The target is an ArsR family transcriptional regulator from unclassified Candidatus Bathyarchaeota.

Target sequence: MNPMNDRLIPITIIETLQRSGALEFDSLYKAVSKFHGELDERLFEDYIMDLEIRGLIRVYNMARGKRRVELVK

Starting nanobody, numbered sequentially along the chain: QVQLVESGGGLVQAGGSLRLSCAASGFNIGNYITAWFRRAPGKEREFVAAITTNGRVTFYTDSVKGRFTISRDHAKNTVSLQMNSLRPEDTAVYYCATPSQDRKAIYWGQGTRVTVSA

Predicted starting complex, target first:
């Protein structure tokens, strides 16, 4: 069985932010990918969008096209 | 050795309630995200619910939101699934799952059968 389960990606995102605090988007993607193996970037973007729509995270645009992701407390 | 054991399944009439428990031995389940999956006859295993290590954030598949509650009991080294307002379509074998300690695999329990009669 493939150990990566796409349905667990959202909880991994939340868990990573709980442990590390706010992260730059690419750093978060790298950290989550380490747990889930090769993670499709498009799928990751979709989960980030879903979590933001649900009010669980905020995504801020930063200088030079960077994005910052943090939990809503 | 590392094991997950589900319990609490059974036969219940529609509208009833059951509480499933996932007990870990050989490791502290509180250090790992934990999920419940279910497999109905003739269907693939589907996601039901998940909970973060600290227990503060939970996720549910849409069909169980408002009826099922996942929770942790750190003292008992367990994760539970409270199932209320059960429907015949909830009939399935329910499995709990965690990542392995090296995070290369998912540990699955043997499953507990839930049958909801009309």

All structures and outcomes here come from computation, not from experiment.

## Mutant 1: positions 35 and 57

Here p.Ala35Leu/p.Val57Ser lowers predicted binding, so the starting nanobody remains the working design. In it, Ala35 in CDR1 grazes the target's Leu8, and Val57 in CDR2 rests on the target's Ile14. The mutant cannot be placed reliably, so crowding at 35 and a lost hydrophobic contact at 57 are only possible causes.

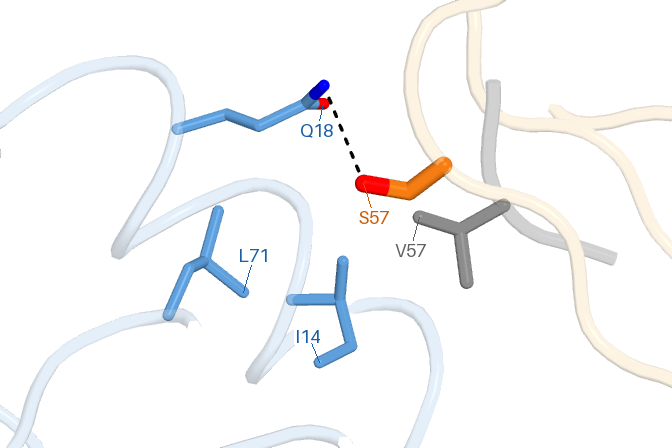
The p.Val57Ser edit near target Ile14, Gln18 and Leu71, with the old side chain gray, the new one orange and target residues blue. Only one of the repeated predictions is pictured each time, with dashes for its possible hydrogen bonds; the text goes by what most predictions agree on, which may be fewer bonds.

## Mutant 2: positions 59 and 106

The modelled grip of p.Phe59Gln/p.Ile106Leu neither tightens nor loosens, and the pair is dropped. In CDR2, Phe59 covers target Pro10, Ile11, Ile14 and Leu51, whereas glutamine hydrogen-bonds to the target backbone at Arg7 and Ile11. In CDR3, Leu106 picks up target Met4 and Leu8, so gains may offset losses.

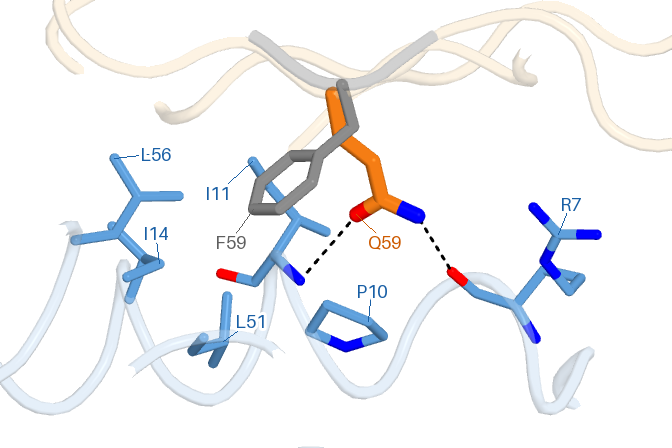
The p.Phe59Gln edit among target Arg7, Pro10, Ile11, Ile14 and Leu51.

## Mutant 3: position 53

With p.Thr53Lys applied, binding is expected to fall. Thr53 in CDR2 hydrogen-bonds to target Glu15 through both backbone and side chain. Lysine might seem a natural partner for glutamate, but it yields no trustworthy pose and is probably too long for this spot.

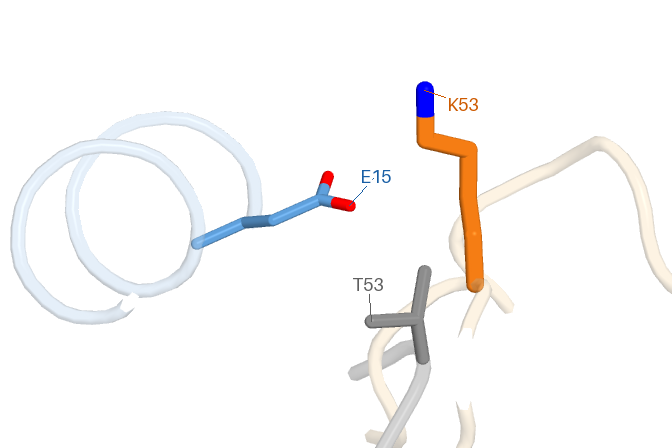
The p.Thr53Lys edit beside target Glu15.

## Mutant 4: positions 53 and 103

Next is p.Thr53Phe/p.Arg103Met, whose predicted binding is weaker than the working design's. Phenylalanine removes the hydroxyl that bonds to target Glu15, while methionine replaces a CDR3 arginine lying against target Phe35. Placement is uncertain, and either edit could be responsible.

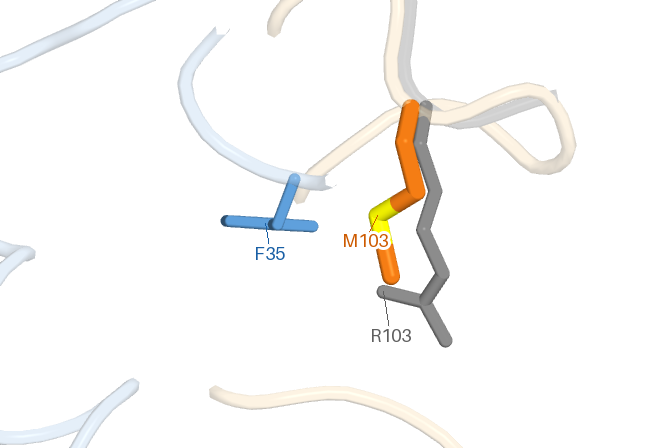
The p.Arg103Met edit by target Phe35, with the mutant laid onto the earlier pose.

## Mutant 5: positions 54 and 106

The computed effect of p.Asn54Thr/p.Ile106Trp is detrimental. Beforehand, Asn54 in CDR2 hydrogen-bonds to target Gln18, and Ile106 just brushes target Asn5. Threonine may miss that bond or tryptophan may be too bulky, but there is no dependable structure to check.

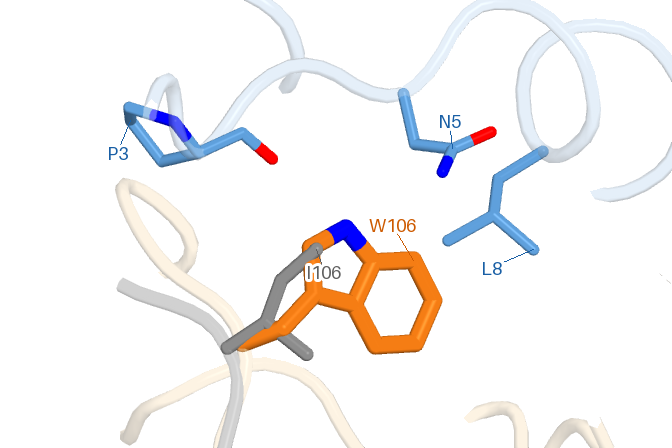
The p.Ile106Trp edit near target Pro3, Asn5 and Leu8, with the mutant laid onto the earlier pose.

## Mutant 6: positions 33 and 104

Here p.Ile33Leu/p.Lys104Pro keeps predicted binding steady and is not retained. In CDR1, leucine sits against target Ile11 and Glu15 just as isoleucine does, and neither residue at CDR3 position 104 makes lasting contact. Framework Phe37 gains target Leu8, to no evident benefit.

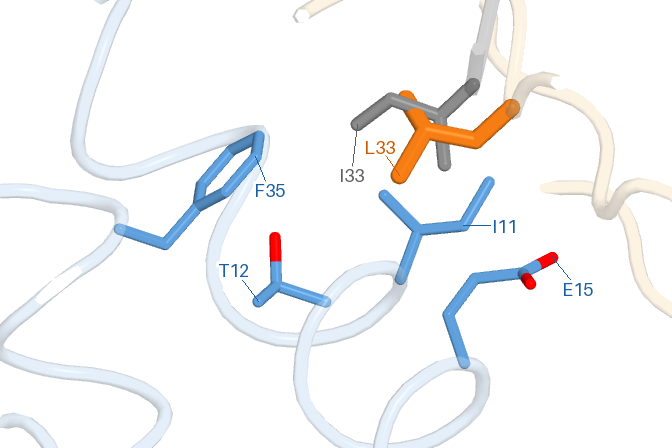
The p.Ile33Leu edit with target Ile11, Thr12, Glu15 and Phe35.

## Mutant 7: position 52

The modelled grip of p.Thr52Ser loosens. Thr52 in CDR2 leans on target Ile11, and the mutant settles into no clear pose. Serine keeps the hydroxyl but lacks the methyl group, which suggests that this small hydrophobic contact matters.

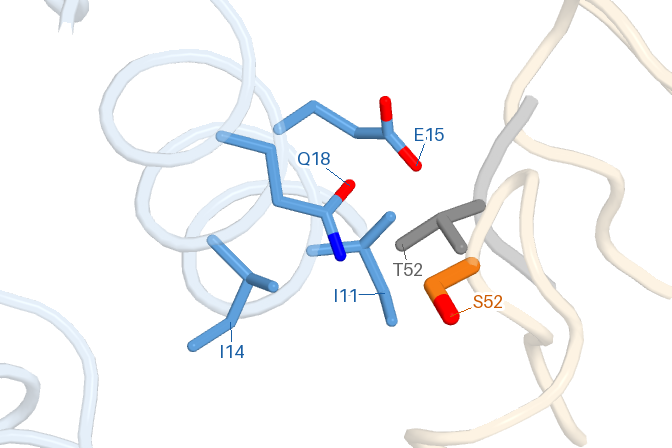
The p.Thr52Ser edit with target Ile11, Ile14, Glu15 and Gln18.

## Mutant 8: position 101

With p.Gln101Leu applied, predicted binding is greatly enhanced, and this becomes the working design. Gln101 in CDR3 has no stable partner, whereas leucine nestles against target Glu15 and Phe35. Framework Phe37 also meets target Leu8. A nonpolar side chain likely suits the aromatic ring and the carbon stem of the glutamate better than an amide does.

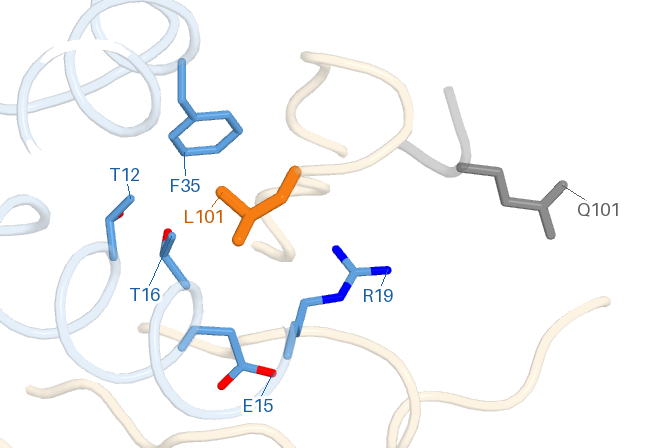
The p.Gln101Leu edit near target Thr12, Glu15 and Phe35, with the old binder laid onto the new pose.

## Mutant 9: positions 53 and 104

For p.Thr53Ser/p.Lys104Gly, computed binding is stronger than the working design's, and both edits carry forward. Ser53 keeps the hydrogen bonds to target Glu15 with less bulk. Lys104, which now lies against target Lys34, gives way to a glycine that skims target Phe35, and binder Phe59 gains target Leu56. Separating like charges may help, but neither edit can be credited alone.

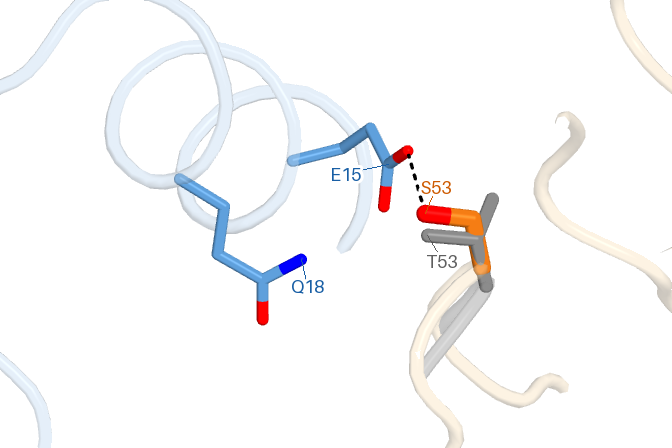
The p.Thr53Ser edit beside target Glu15 and Gln18.

## Mutant 10: position 104

The predicted effect of p.Gly104Gln is neutral, so glycine stays. Glutamine reaches target Lys34 and Phe35, and binder Leu101 gains target Thr12. Meanwhile binder Thr52 and Trp108 lose touch with target Gln18 and Met4, respectively, which may cancel any benefit.

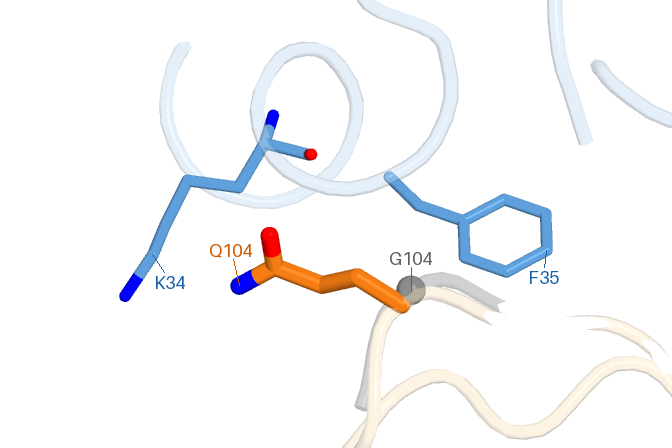
The p.Gly104Gln edit beside target Lys34 and Phe35.

## Mutant 11: positions 102 and 104

Here p.Asp102Thr/p.Gly104Ala leaves modelled binding about level and is set aside. Asp102 in CDR3 forms a salt bridge with target Arg19, while neither new residue holds a contact. The bridge appears dispensable, at least in this pairing.

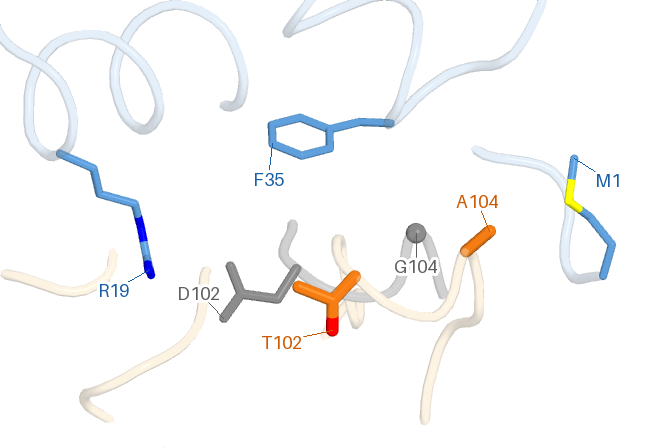
The p.Asp102Thr/p.Gly104Ala edits with target Met1, Arg19 and Phe35.

## Mutant 12: position 51

The predicted grip of p.Ile51Trp slackens. Old and new side chains at this CDR2 position only graze target Ile11, but binder Phe59 loses target Leu56. The large ring may act indirectly, by nudging the loop.

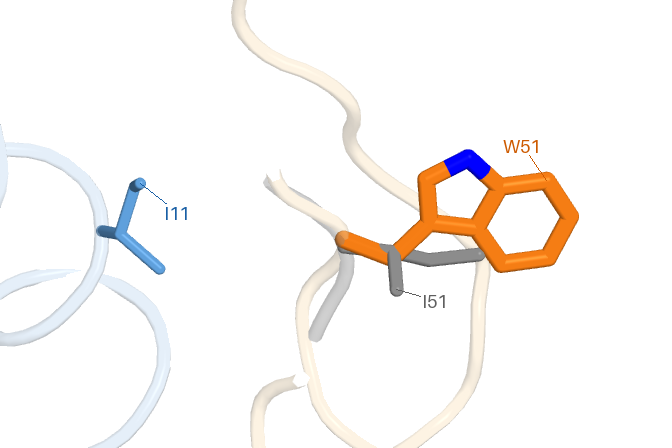
The p.Ile51Trp edit near target Ile11.

## Mutant 13: positions 53 and 104

With p.Ser53Tyr/p.Gly104Asn applied, binding is expected to drop sharply, and no convincing pose emerges. Tyrosine puts a large ring where serine bonds to target Glu15, and asparagine replaces the glycine near target Phe35. Crowding at 53 would fit the earlier mutants, though this pair cannot establish it.

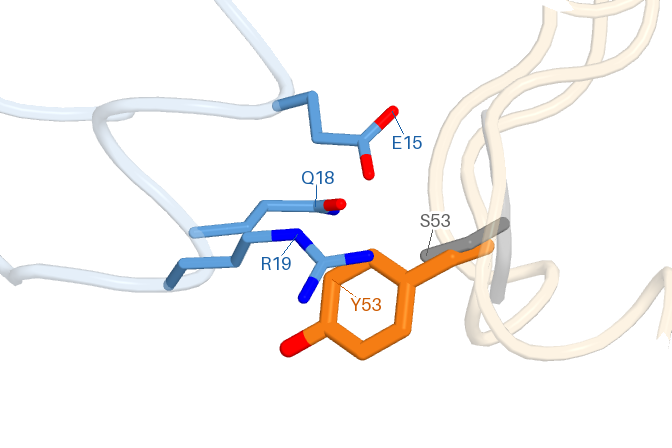
The p.Ser53Tyr edit with target Glu15, Gln18 and Arg19.

## Mutant 14: positions 57 and 102

Next comes p.Val57Met/p.Asp102Glu, whose computed binding is far weaker than the working design's. Met57 keeps target Ile14 and adds Gln18, while Glu102 loses the bridge to target Arg19. Binder Thr52 comes off target Ile11 and Ile14, and framework Phe47 trades target Leu8 for Ile11. Since mutant 11 tolerates losing the bridge, disturbed packing seems the likelier cause.

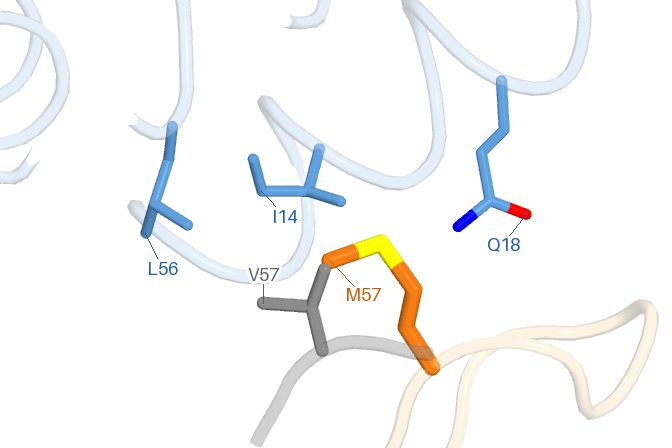
The p.Val57Met edit with target Ile14, Gln18 and Leu56.

## Mutant 15: position 100

The predicted effect of p.Ser100Asp is favorable, and the edit joins the working design. Either residue at this CDR3 position makes only glancing contact with target Phe35. Nearby, binder Leu101 gains target Thr12 and binder Pro99 loses target Leu8. These contacts do not clearly explain the gain.

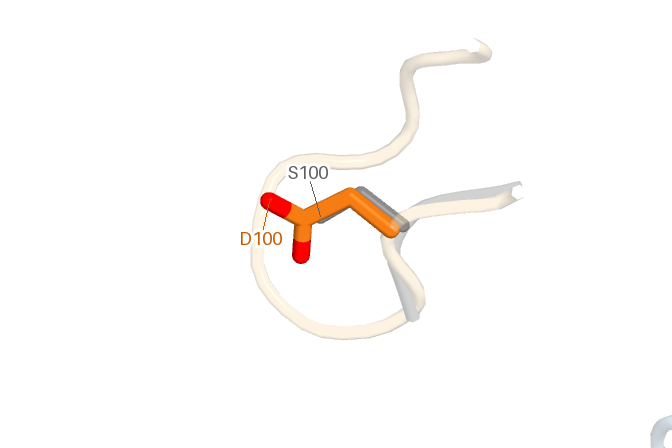
The p.Ser100Asp edit, with no target residue close enough to draw.

## Mutant 16: position 53

Here p.Ser53His lowers predicted binding steeply. Like serine in the working design, histidine hydrogen-bonds to target Glu15 and Gln18, and it also presses against both. However, Asn31 in CDR1 loses its backbone hydrogen bond to target Arg19, so making room for the ring may strain the surrounding fit.

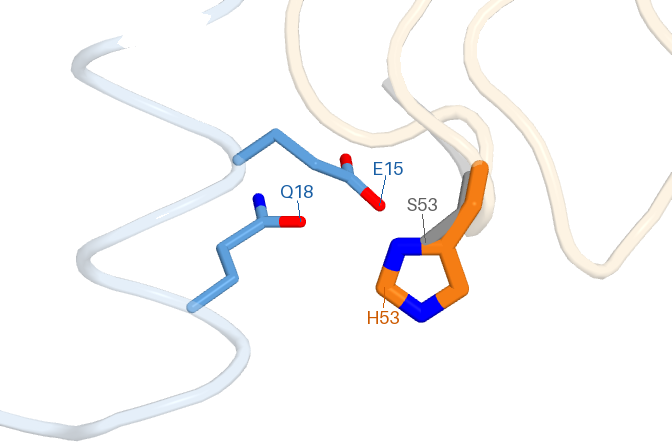
The p.Ser53His edit beside target Glu15 and Gln18.

## Mutant 17: position 53

The modelled grip of p.Ser53Gly loosens. The backbone bond to target Glu15 survives, but the side-chain bonds to Glu15 and Gln18 vanish. Being small is apparently not enough without the hydroxyl.

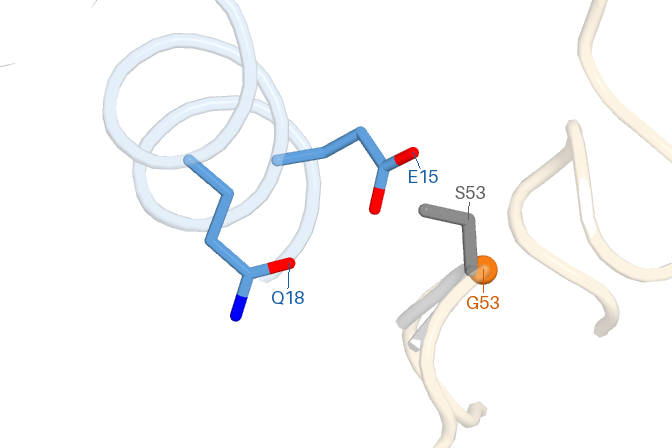
The p.Ser53Gly edit beside target Glu15 and Gln18.

## Mutant 18: position 100

With p.Asp100Leu applied, computed binding is reduced, so aspartate stays. Leucine loses even the faint contact with target Phe35. That explains little, though a position so far from the target may simply prefer a polar residue.

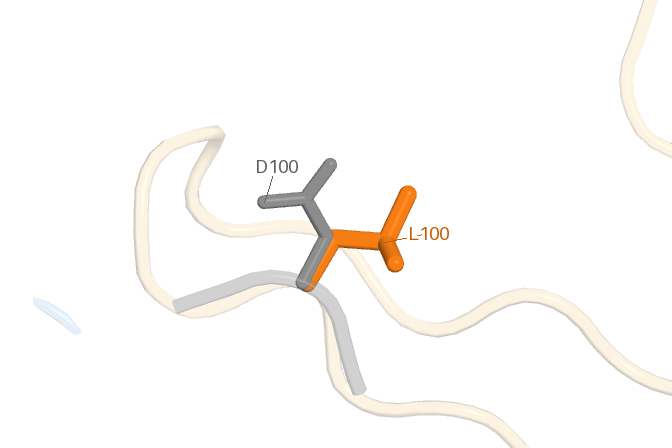
The p.Asp100Leu edit, with no target residue close enough to draw.

## What this target wants

The best design overall is p.Thr53Ser/p.Ser100Asp/p.Gln101Leu/p.Lys104Gly, reached in mutant 15. It has a confidently modelled interface and is predicted to bind far better than the start.

Final sequence: QVQLVESGGGLVQAGGSLRLSCAASGFNIGNYITAWFRRAPGKEREFVAAITSNGRVTFYTDSVKGRFTISRDHAKNTVSLQMNSLRPEDTAVYYCATPDLDRGAIYWGQGTRVTVSA

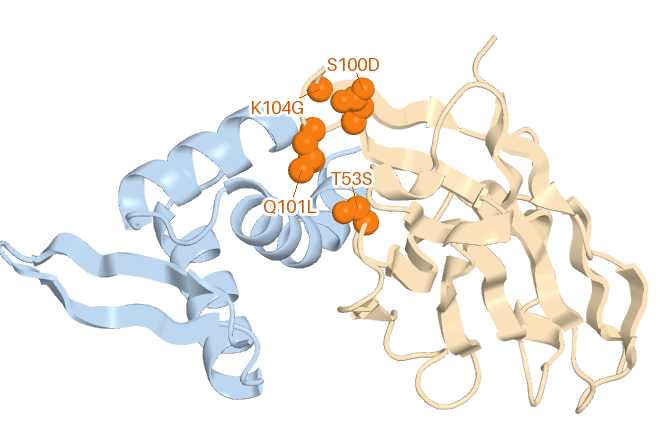
The final complex, with the target pale blue, the binder pale orange and side chains that differ from the start as orange spheres.

The predictions favor a binder that covers the target's hydrophobic helical surface. Binder Ile33, Thr52, Val57 and Phe59 gather around target Ile11 and Ile14, while framework Phe37, Phe47 and Trp108 cover the stretch around target Met4 and Leu8. The clearest single gain comes from a nonpolar leucine at 101, against target Glu15 and Phe35.

On the polar side, they favor a small hydroxyl-bearing residue at binder position 53, bonding to target Glu15 and Gln18, with binder Asn54 also engaging Gln18. Aspartate is preferred at 100 for unclear reasons, and 104 accepts several residues.

They argue against bulk at 51 or 53, against removing the hydroxyl at 53 or the methyl at 52, and, less certainly, against replacing Val57. Extra contacts at an edited position do not by themselves mean better predicted binding, especially when other residues lose theirs.